The target was the anti-sigma factor antagonist from Streptomycetaceae.

Target sequence: MTDSAAARFTTADRDSPAGPVVEVTGELDYDSAPGLRTVLHRALAVRPAPPKLVIDLGGLTFCDSTGLNALLQARIDAERQGTVVHLARPTPAVARVLEITGADQVFPVDPGPPAVVPDSPTT

Starting nanobody (VHH), numbered sequentially along the chain: QLQLVESGGGLVQAGGSLRLSCTASGSAEIMGWFRQGPGKEREFVAVIFVISGDTYYVDSVKGRFTISRDNAKNTLYLQMNSLKSEDTAVYYCAASVEISGGFTNYWGKGTRVTVSS

The predicted pose of the binder on its target:
């Protein structure tokens, strides 16, 4: 959920051939992590439950321990309903955080951006 | 500079238990254990987020290993139960300290655990 001062952190939902995608941009930290938790909780509440949810990290320029914990909690929540959470294209700085915490060994990490899914057949 | 000193490694029979300790010279935001078995790459074992207390484990050790921390002593523990020969490795303590713009990672020298049948 973006707010009126959203220059530092934004999210966007979209569809892909891989399933729903939550795109994140900016800095994921103490101030922005609650907003991300809300967006991910909403994405996981969609029914029927998607087998896969992608969090696209390509726009993420900073991630602290609060931000990383939010990603890991979303994985736990998704497991309860059979949804596998993938992380896509982390920046080098975020990749280092994933490595020290072992998150790169418990999340599937996709190297490229998720494909864009066209809307319904042309109307 | 953060210093990490592991202890508690040794020889243990399969099915047995062992407790590893790691004393840190200062504070860190994330602490964890990694291991490297013979001829293998270093793999993640467990992590604790110091402030929240949240913990995460690699699937192969869930239910057998418990990571914990004594905040007063700056000491990280790994309680290892129901040990298997595949747990034989050098175990490394790791810590990540948040700095402006990122993290700085620190590693201990490791402590050897050998599980015999």
């Amino acid at each position: 959920m973006t707010d009126s001062a959203a220059a530092r952190f934004t999210t966007a939902d979209r569809d892909s051939p891989a399933g729903p995608v939550v795109e994140v941009t900016g800095e994921l930290d103490y101030d922005s992590a609650p907003g991300l938790r809300t967006v991910l909780h909403r994405a996981l509440a969609v029914r029927p439950a998607p087998p896969k949810l992608v969090i696209d990290l390509g726009g993420l320029t900073f991630c602290d321990s609060t931000g990383l914990n939010a990603l890991l909690q979303a994985r736990i929540d998704a497991e309860r309903q059979g949804t596998v959470v993938h992380l896509a294209r982390p920046t080098p700085a975020v990749a280092r955080v994933l490595e020290i915490t072992g998150a790169d060994q418990v999340f599937p990490v996709d190297p490229g951006p998720p494909a864009v899914v066209p809307d319904s057949p042309t109307t | 500079q953060l210093q990490l000193v592991e202890s508690g490694g040794g020889l243990v029979q399969a099915g047995g238990s062992l407790r590893l300790s790691c004393t840190a010279s200062g504070s860190a935001e994330i602490m964890g254990w990694f291991r490297q078995g013979p001829g293998k790459e270093r793999e993640f074992v467990a992590v604790i987020f110091v402030i929240s207390g949240d913990t995460y484990y690699v699937d192969s050790v869930k239910g057998r290993f418990t990571i914990s921390r004594d905040n007063a002593k700056n000491t990280l523990y790994l309680q290892m139960n129901s040990l298997k020969s595949e747990d034989t490795a050098v175990y490394y303590c790791a810590a990540s300290v948040e700095i402006s713009g990122g993290f700085t990672n620190y590693w201990g020298k490791g402590t050897r655990v050998t599980v015999s049948s």

All structures and binding outcomes described here are predictions, with no experimental measurements behind them.

## Round 1: Glu98Ile

Glu98, in the binder's CDR3 loop, hydrogen-bonded to the side chain and backbone of the target's Ser65, while lying against the like-charged Asp64. Its replacement by isoleucine ranked worse, and the starting design remained the parent sequence. The variant could not be placed reliably on the target, but the lost hydrogen bonds may have outweighed any relief from charge repulsion.

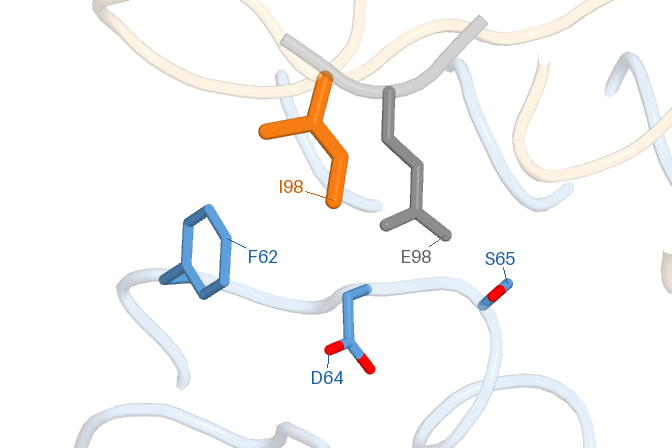
Glu98Ile, with the old side chain in gray, the new one in orange, and target residues Phe62, Asp64 and Ser65 in blue. Each close-up shows one of several predicted models, with close polar atoms joined by dashes; the text follows the consensus of the predictions, so the two can differ.

## Round 2: Asn105Arg

Near the end of CDR3, Asn105 rested against the target's Ile100. Asn105Arg was predicted to boost binding and entered the parent sequence. The arginine touched both Ile100 and Thr101 and hydrogen-bonded to the Ile100 backbone, probably helped by its longer reach. Elsewhere, binder Tyr56 gained packing against target Asn69.

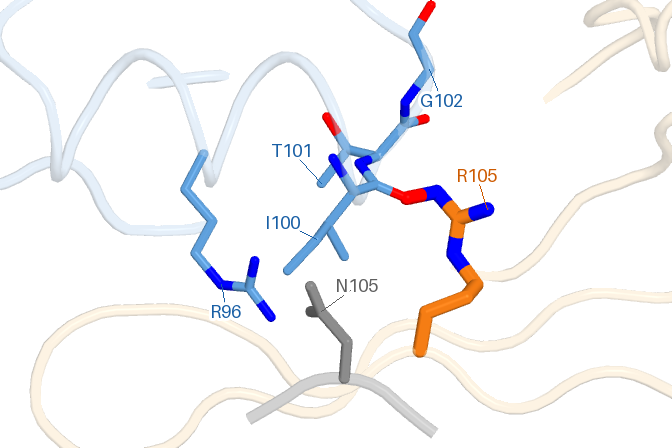
Asn105Arg beside target Arg96, Ile100, Thr101 and Gly102.

## Round 3: Phe49Ala/Arg105Lys

Phe49 in CDR2 covered the target's helical residues Ser65, Leu68, Asn69 and Leu72, while binder Arg105 held the backbone of target Ile100. Phe49Ala/Arg105Lys ranked far worse and was dropped. No dependable binding geometry emerged. Since lysine preserved the charge, removal of the large aromatic ring seemed the likelier cause, although neither replacement was tested alone.

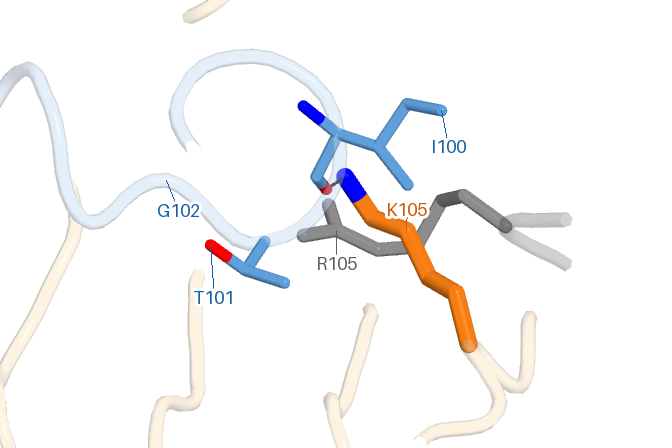
Arg105Lys with target Ile100, Thr101 and Gly102.

## Round 4: Asp54Asn/Phe103Leu

Asp54 in CDR2 hydrogen-bonded to target Asn69, and Phe103 in CDR3 lay across target Asp64, Ser65, Val97 and Thr101. By the model, Asp54Asn/Phe103Leu was far less likely to bind, so the parent sequence stood. The complex was too uncertain to assign contacts. Asparagine can still form hydrogen bonds, which pointed tentatively to leucine being a poor substitute for the broad ring.

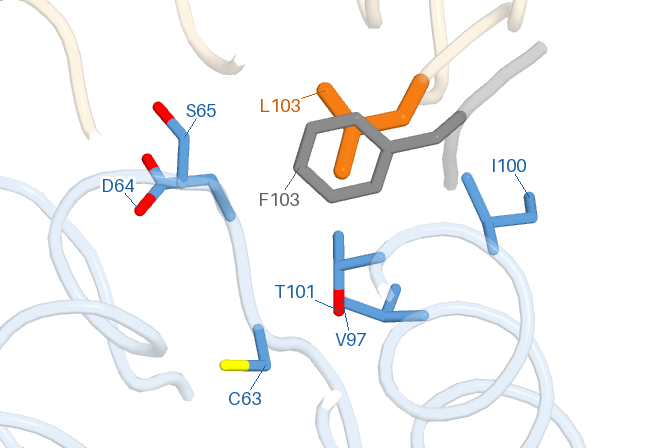
Phe103Leu among target Asp64, Ser65, Val97, Ile100 and Thr101.

## Round 5: Ser96Ile/Ser100Arg

Of these two CDR3 serines, Ser96 only grazed target Ile100 and Thr101, and Ser100 had no lasting contact. Ser96Ile/Ser100Arg ranked far better, and both replacements were carried forward.

Ile96 now packed against the two residues that serine had grazed, and binder Arg105 added a hydrogen bond to the backbone of target Glu99. Arg100 found no regular partner. Fuller burial of nonpolar surface by the isoleucine was a plausible explanation, though a contribution from the added charge could not be excluded.

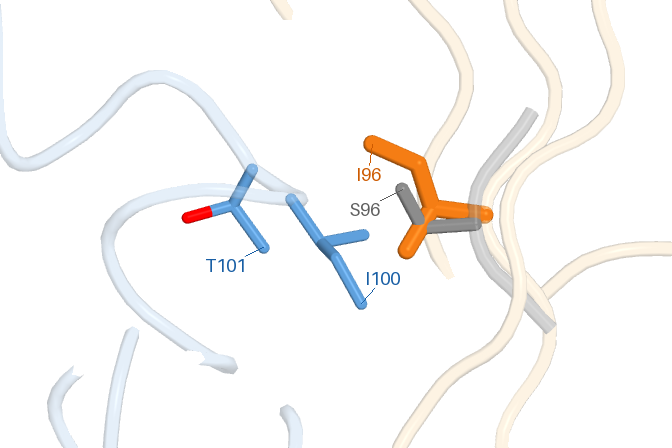
Ser96Ile next to target Ile100 and Thr101.

## Round 6: Glu29His/Phe103Glu

Glu29 in CDR1 brushed target Ser65, whereas binder Phe103 sat against target Asp64, Ser65, Val97 and Ile100. Glu29His/Phe103Glu was predicted to diminish binding sharply and was not kept.

His29 remained peripheral. Glu103 formed a salt bridge and a backbone hydrogen bond with target Arg96, but retained only Ile100 among the ring's packing partners. The new polar bonds apparently could not make up for the lost coverage.

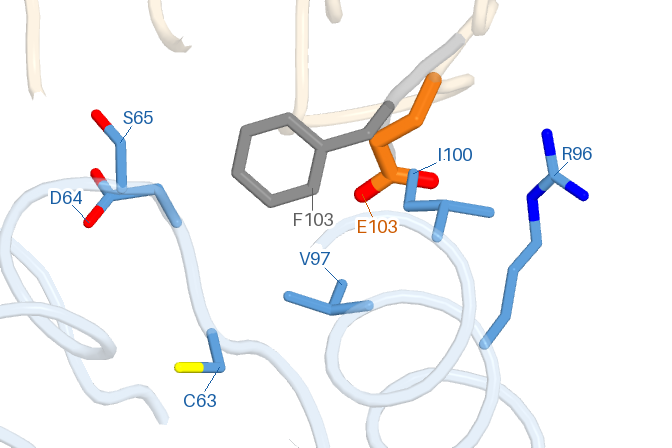
Phe103Glu with target Asp64, Ser65, Arg96, Val97 and Ile100.

## Round 7: Glu29Thr/Gly102Ile

The binder's Glu29, at the fringe of target Ser65, was replaced together with its CDR3 residue Gly102, which had no persistent contact. Glu29Thr/Gly102Ile ranked better and became the parent sequence.

Neither new side chain added a contact. Elsewhere, binder Glu98 gained packing with target Asp64, and binder Phe103 with target Thr101, while the binder's Ile30 lost its packing with Ser65 and its Ser52 a hydrogen bond to Asn69. These mixed shifts did not clearly explain the gain.

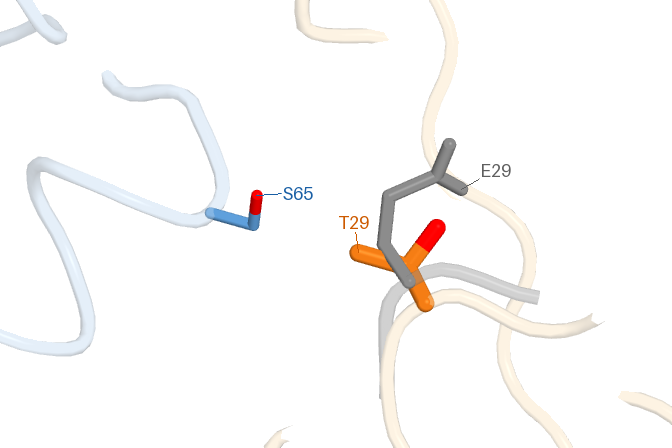
Glu29Thr near target Ser65.

## Round 8: Ile30Phe/Phe103Leu

Ile30 in CDR1 lay just within reach of target Ser65, Leu68 and Thr101, and binder Phe103 spanned target Asp64, Ser65, Val97, Ile100 and Thr101. The model judged Ile30Phe/Phe103Leu much less likely to bind, and it was set aside.

Phe30 settled against its three neighbors, but Leu103 kept only glancing contacts with Val97, Ile100 and Thr101. A ring gained in CDR1 seemingly did not compensate for one lost in CDR3.

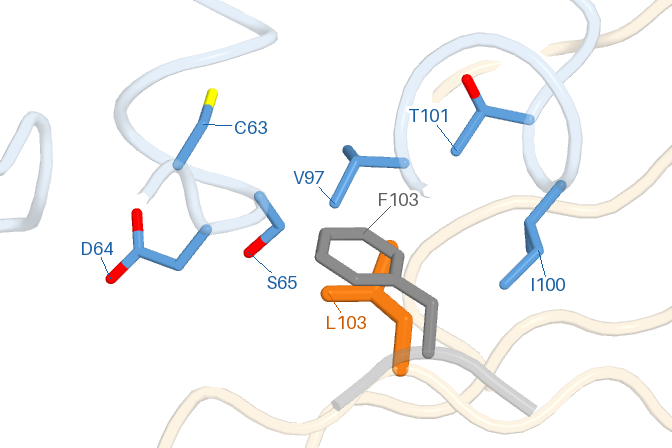
Phe103Leu facing target Asp64, Ser65, Val97, Ile100 and Thr101.

## Round 9: Tyr56Leu/Arg100Leu

Tyr56, at the end of CDR2, hydrogen-bonded to target Asn69 and Gln73 and also leaned on Leu72 and Ile76 of the same helix. Binder Arg100 skimmed target Phe62. Tyr56Leu/Arg100Leu ranked far worse, leaving the parent sequence unchanged.

Leu56 met target Leu72 and Val106 without hydrogen bonds, and binder Phe49 lost its packing with Ser65. Leu100 stayed marginal. A purely nonpolar residue at position 56 probably suited this partly polar helix poorly, although the charge at position 100 was lost too.

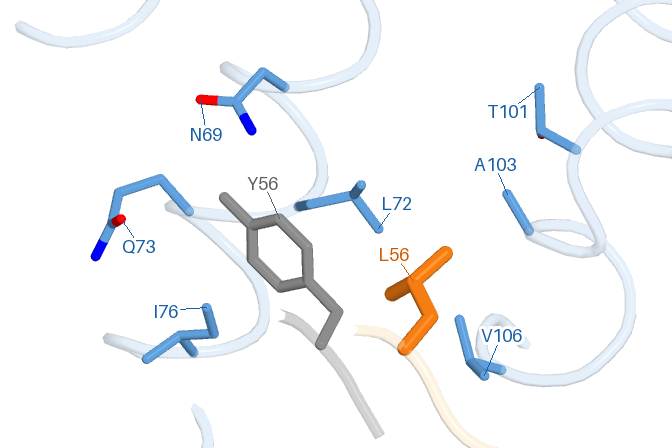
Tyr56Leu with target Asn69, Leu72, Gln73, Ile76 and Val106.

## Round 10: Val47Leu

Val47, at the base of CDR2, made faint contact with target Thr101. Val47Leu left predicted binding about the same and was not adopted. Leucine reached target Leu72 as well as Thr101, but only lightly, suggesting that one extra carbon buried little more surface.

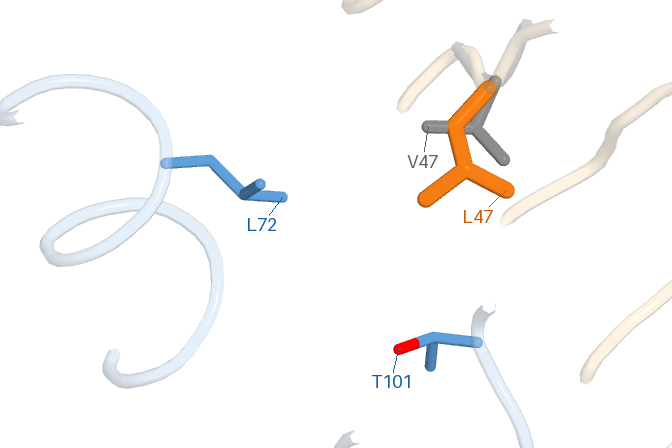
Val47Leu near target Leu72 and Thr101.

## Round 11: Tyr56Gln

This replacement removed the binder's ring from target Asn69, Leu72, Gln73 and Ile76. Tyr56Gln ranked about level with the parent sequence, which was retained.

Glutamine still packed against Leu72 and Ile76, and hydrogen-bonded to the target's Arg75 and Leu72 backbone. Binder Tyr57 gained a backbone hydrogen bond with Arg75, and binder Asp54 met Gln73. Position 56 thus appeared to need a combination of packing and hydrogen bonding more than aromaticity itself.

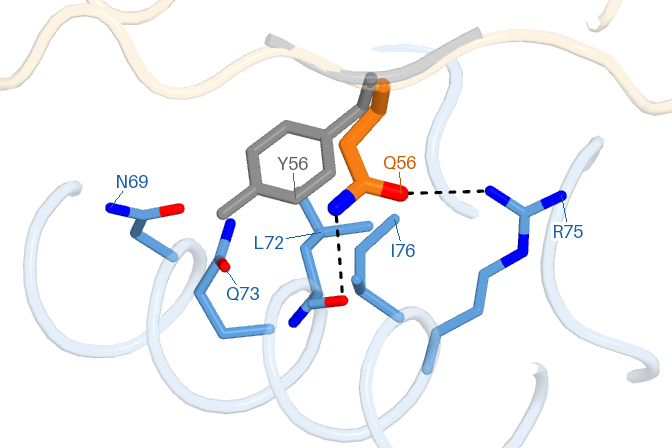
Tyr56Gln alongside target Asn69, Leu72, Gln73, Arg75 and Ile76.

## Round 12: Phe49His/Tyr56Pro

Together, the binder's Phe49 and Tyr56 covered the target helix from Ser65 to Ile76. A large loss of binding was predicted for Phe49His/Tyr56Pro, and it was discarded. His49 kept only Leu68 and Leu72, while Pro56 made no sustained contact. Reduced coverage of the helix was the likely cause, and proline may also have disturbed the binder's backbone.

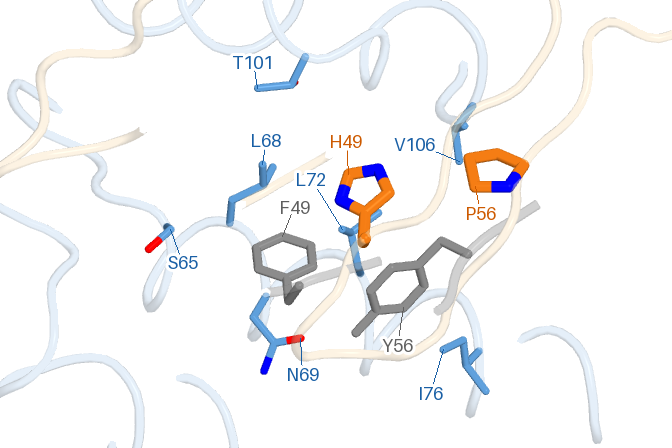
Phe49His/Tyr56Pro opposite target Ser65, Leu68, Asn69, Leu72 and Ile76.

## Round 13: Phe103Arg/Arg105Val

Binder Phe103 bridged the target segments around Ser65 and Ile100, and binder Arg105 bonded to the backbone of target Glu99 and Ile100. Phe103Arg/Arg105Val ranked far worse and went no further. The model gave no trustworthy placement. Either change could have contributed, since arginine brought charge to a partly nonpolar patch and valine's side chain cannot donate hydrogen bonds.

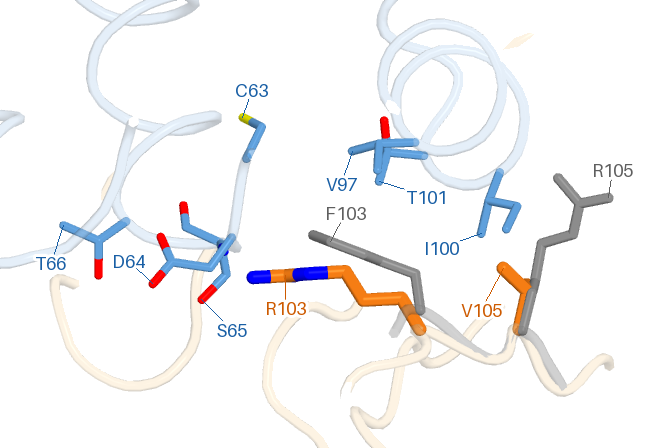
Phe103Arg/Arg105Val laid onto the parent's pose, with target Asp64, Ser65, Val97, Ile100 and Thr101.

## Round 14: Phe49Gly/Tyr56Leu

The binder's Phe49 and Tyr56 shared target Asn69 and Leu72 among their partners along the helix. With Phe49Gly/Tyr56Leu, the model found binding far less likely, and the parent sequence stayed.

Gly49 lost steady contact, Leu56 lay against target Leu72, Arg75 and Val106 without hydrogen bonds, and binder Asp54 lost its bond to Asn69. The penalty probably reflected losses in both packing and polar recognition.

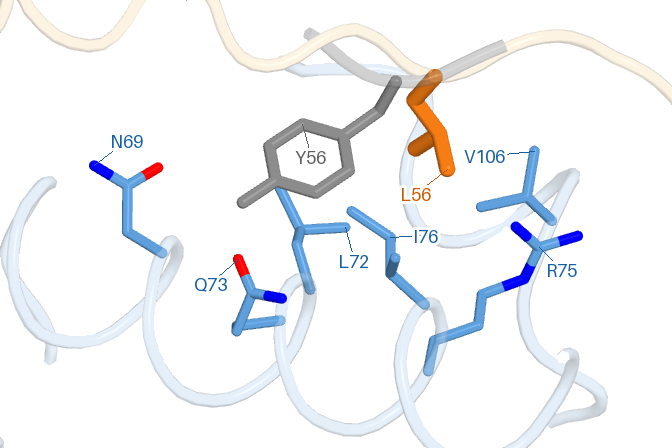
Tyr56Leu amid target Asn69, Leu72, Gln73, Arg75, Ile76 and Val106.

## Round 15: Ser52Gln/Arg105Gln

Ser52 in CDR2 scarcely reached target Asn69, while binder Arg105 hydrogen-bonded to the target backbone at Glu99 and Ile100. Ser52Gln/Arg105Gln made little difference to the ranking and was not carried forward.

Gln52 brushed target Thr66 and Asn69. The binder's Gln105 still packed against Ile100 but lacked the hydrogen bonds. Binder Ile96 lost its packing with Ile100, and binder Tyr57 gained a backbone bond with target Arg75. Arginine therefore seemed dispensable at position 105, unless the other changes masked its loss.

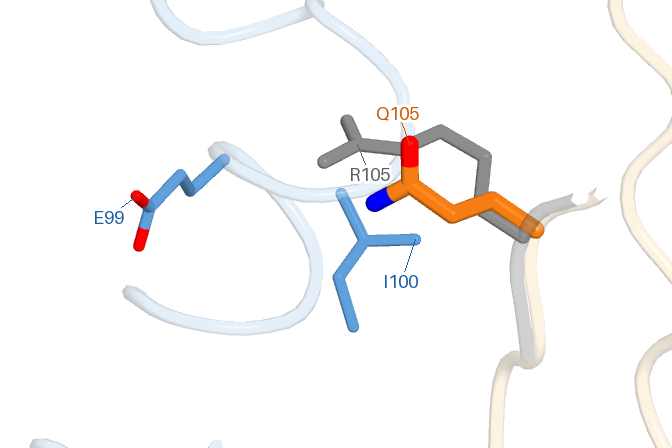
Arg105Gln beside target Glu99 and Ile100.

## Round 16: Phe103Arg

Binder Phe103, in contact with target Asp64, Ser65, Val97, Ile100 and Thr101, was here replaced alone. Phe103Arg was predicted to diminish binding greatly and was rejected. Although no reliable complex was obtained, this replacement by itself sufficed for a large penalty. The site presumably favored a nonpolar ring over a flexible cation, despite the nearby Asp64.

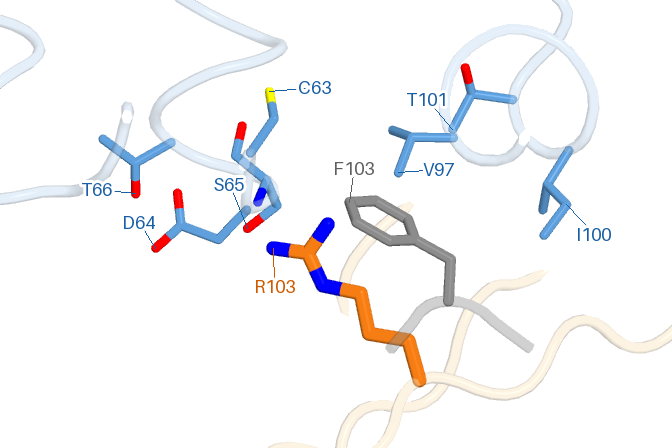
Phe103Arg laid onto the parent's pose, with target Asp64, Ser65, Val97, Ile100 and Thr101.

## The resulting design

The best design was that of round 7. It carried Glu29Thr/Ser96Ile/Ser100Arg/Gly102Ile/Asn105Arg, ranked far better than the start and had a confidently predicted interface.

Final sequence: QLQLVESGGGLVQAGGSLRLSCTASGSATIMGWFRQGPGKEREFVAVIFVISGDTYYVDSVKGRFTISRDNAKNTLYLQMNSLKSEDTAVYYCAAIVEIRGIFTRYWGKGTRVTVSS

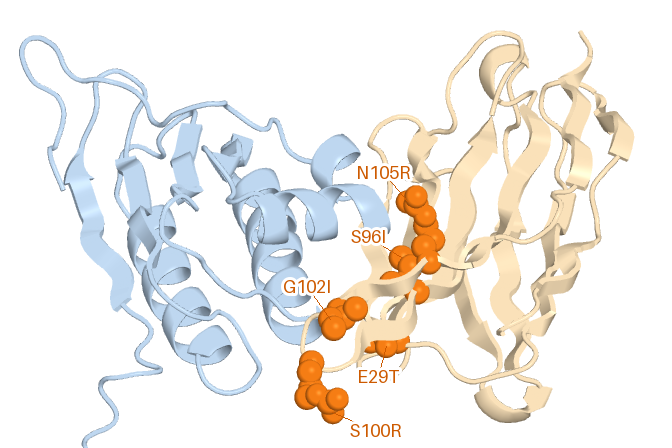
The final complex, with the target in pale blue, the binder in pale orange and side chains that differ from the start as orange spheres.

The predictions favored two aromatic anchors on the binder: Phe49 against the target helix at Leu68 and Leu72, and Phe103 across the patch formed by Ser65, Val97 and Ile100. The case for Phe49 rested on paired replacements only. Binder position 56 did best with a side chain that both packed and hydrogen-bonded, either tyrosine or glutamine, and position 98 preferred glutamate, bonded to target Ser65, over isoleucine.

Around target Ile100, the favored designs had a long polar residue at binder position 105 and a nonpolar isoleucine at 96, the latter introduced together with Arg100. The binder's framework supplied further, untested contacts: Phe44 against target Gly102, Gln105 and Val106, and salt bridges from Asp59 and Lys62 to target Arg75 and Glu79, respectively.

The predictions disfavored variants with a charged residue or leucine at binder position 103, a smaller residue at 49, or leucine or proline at 56. New contacts elsewhere did not rescue a design that had given up either anchor.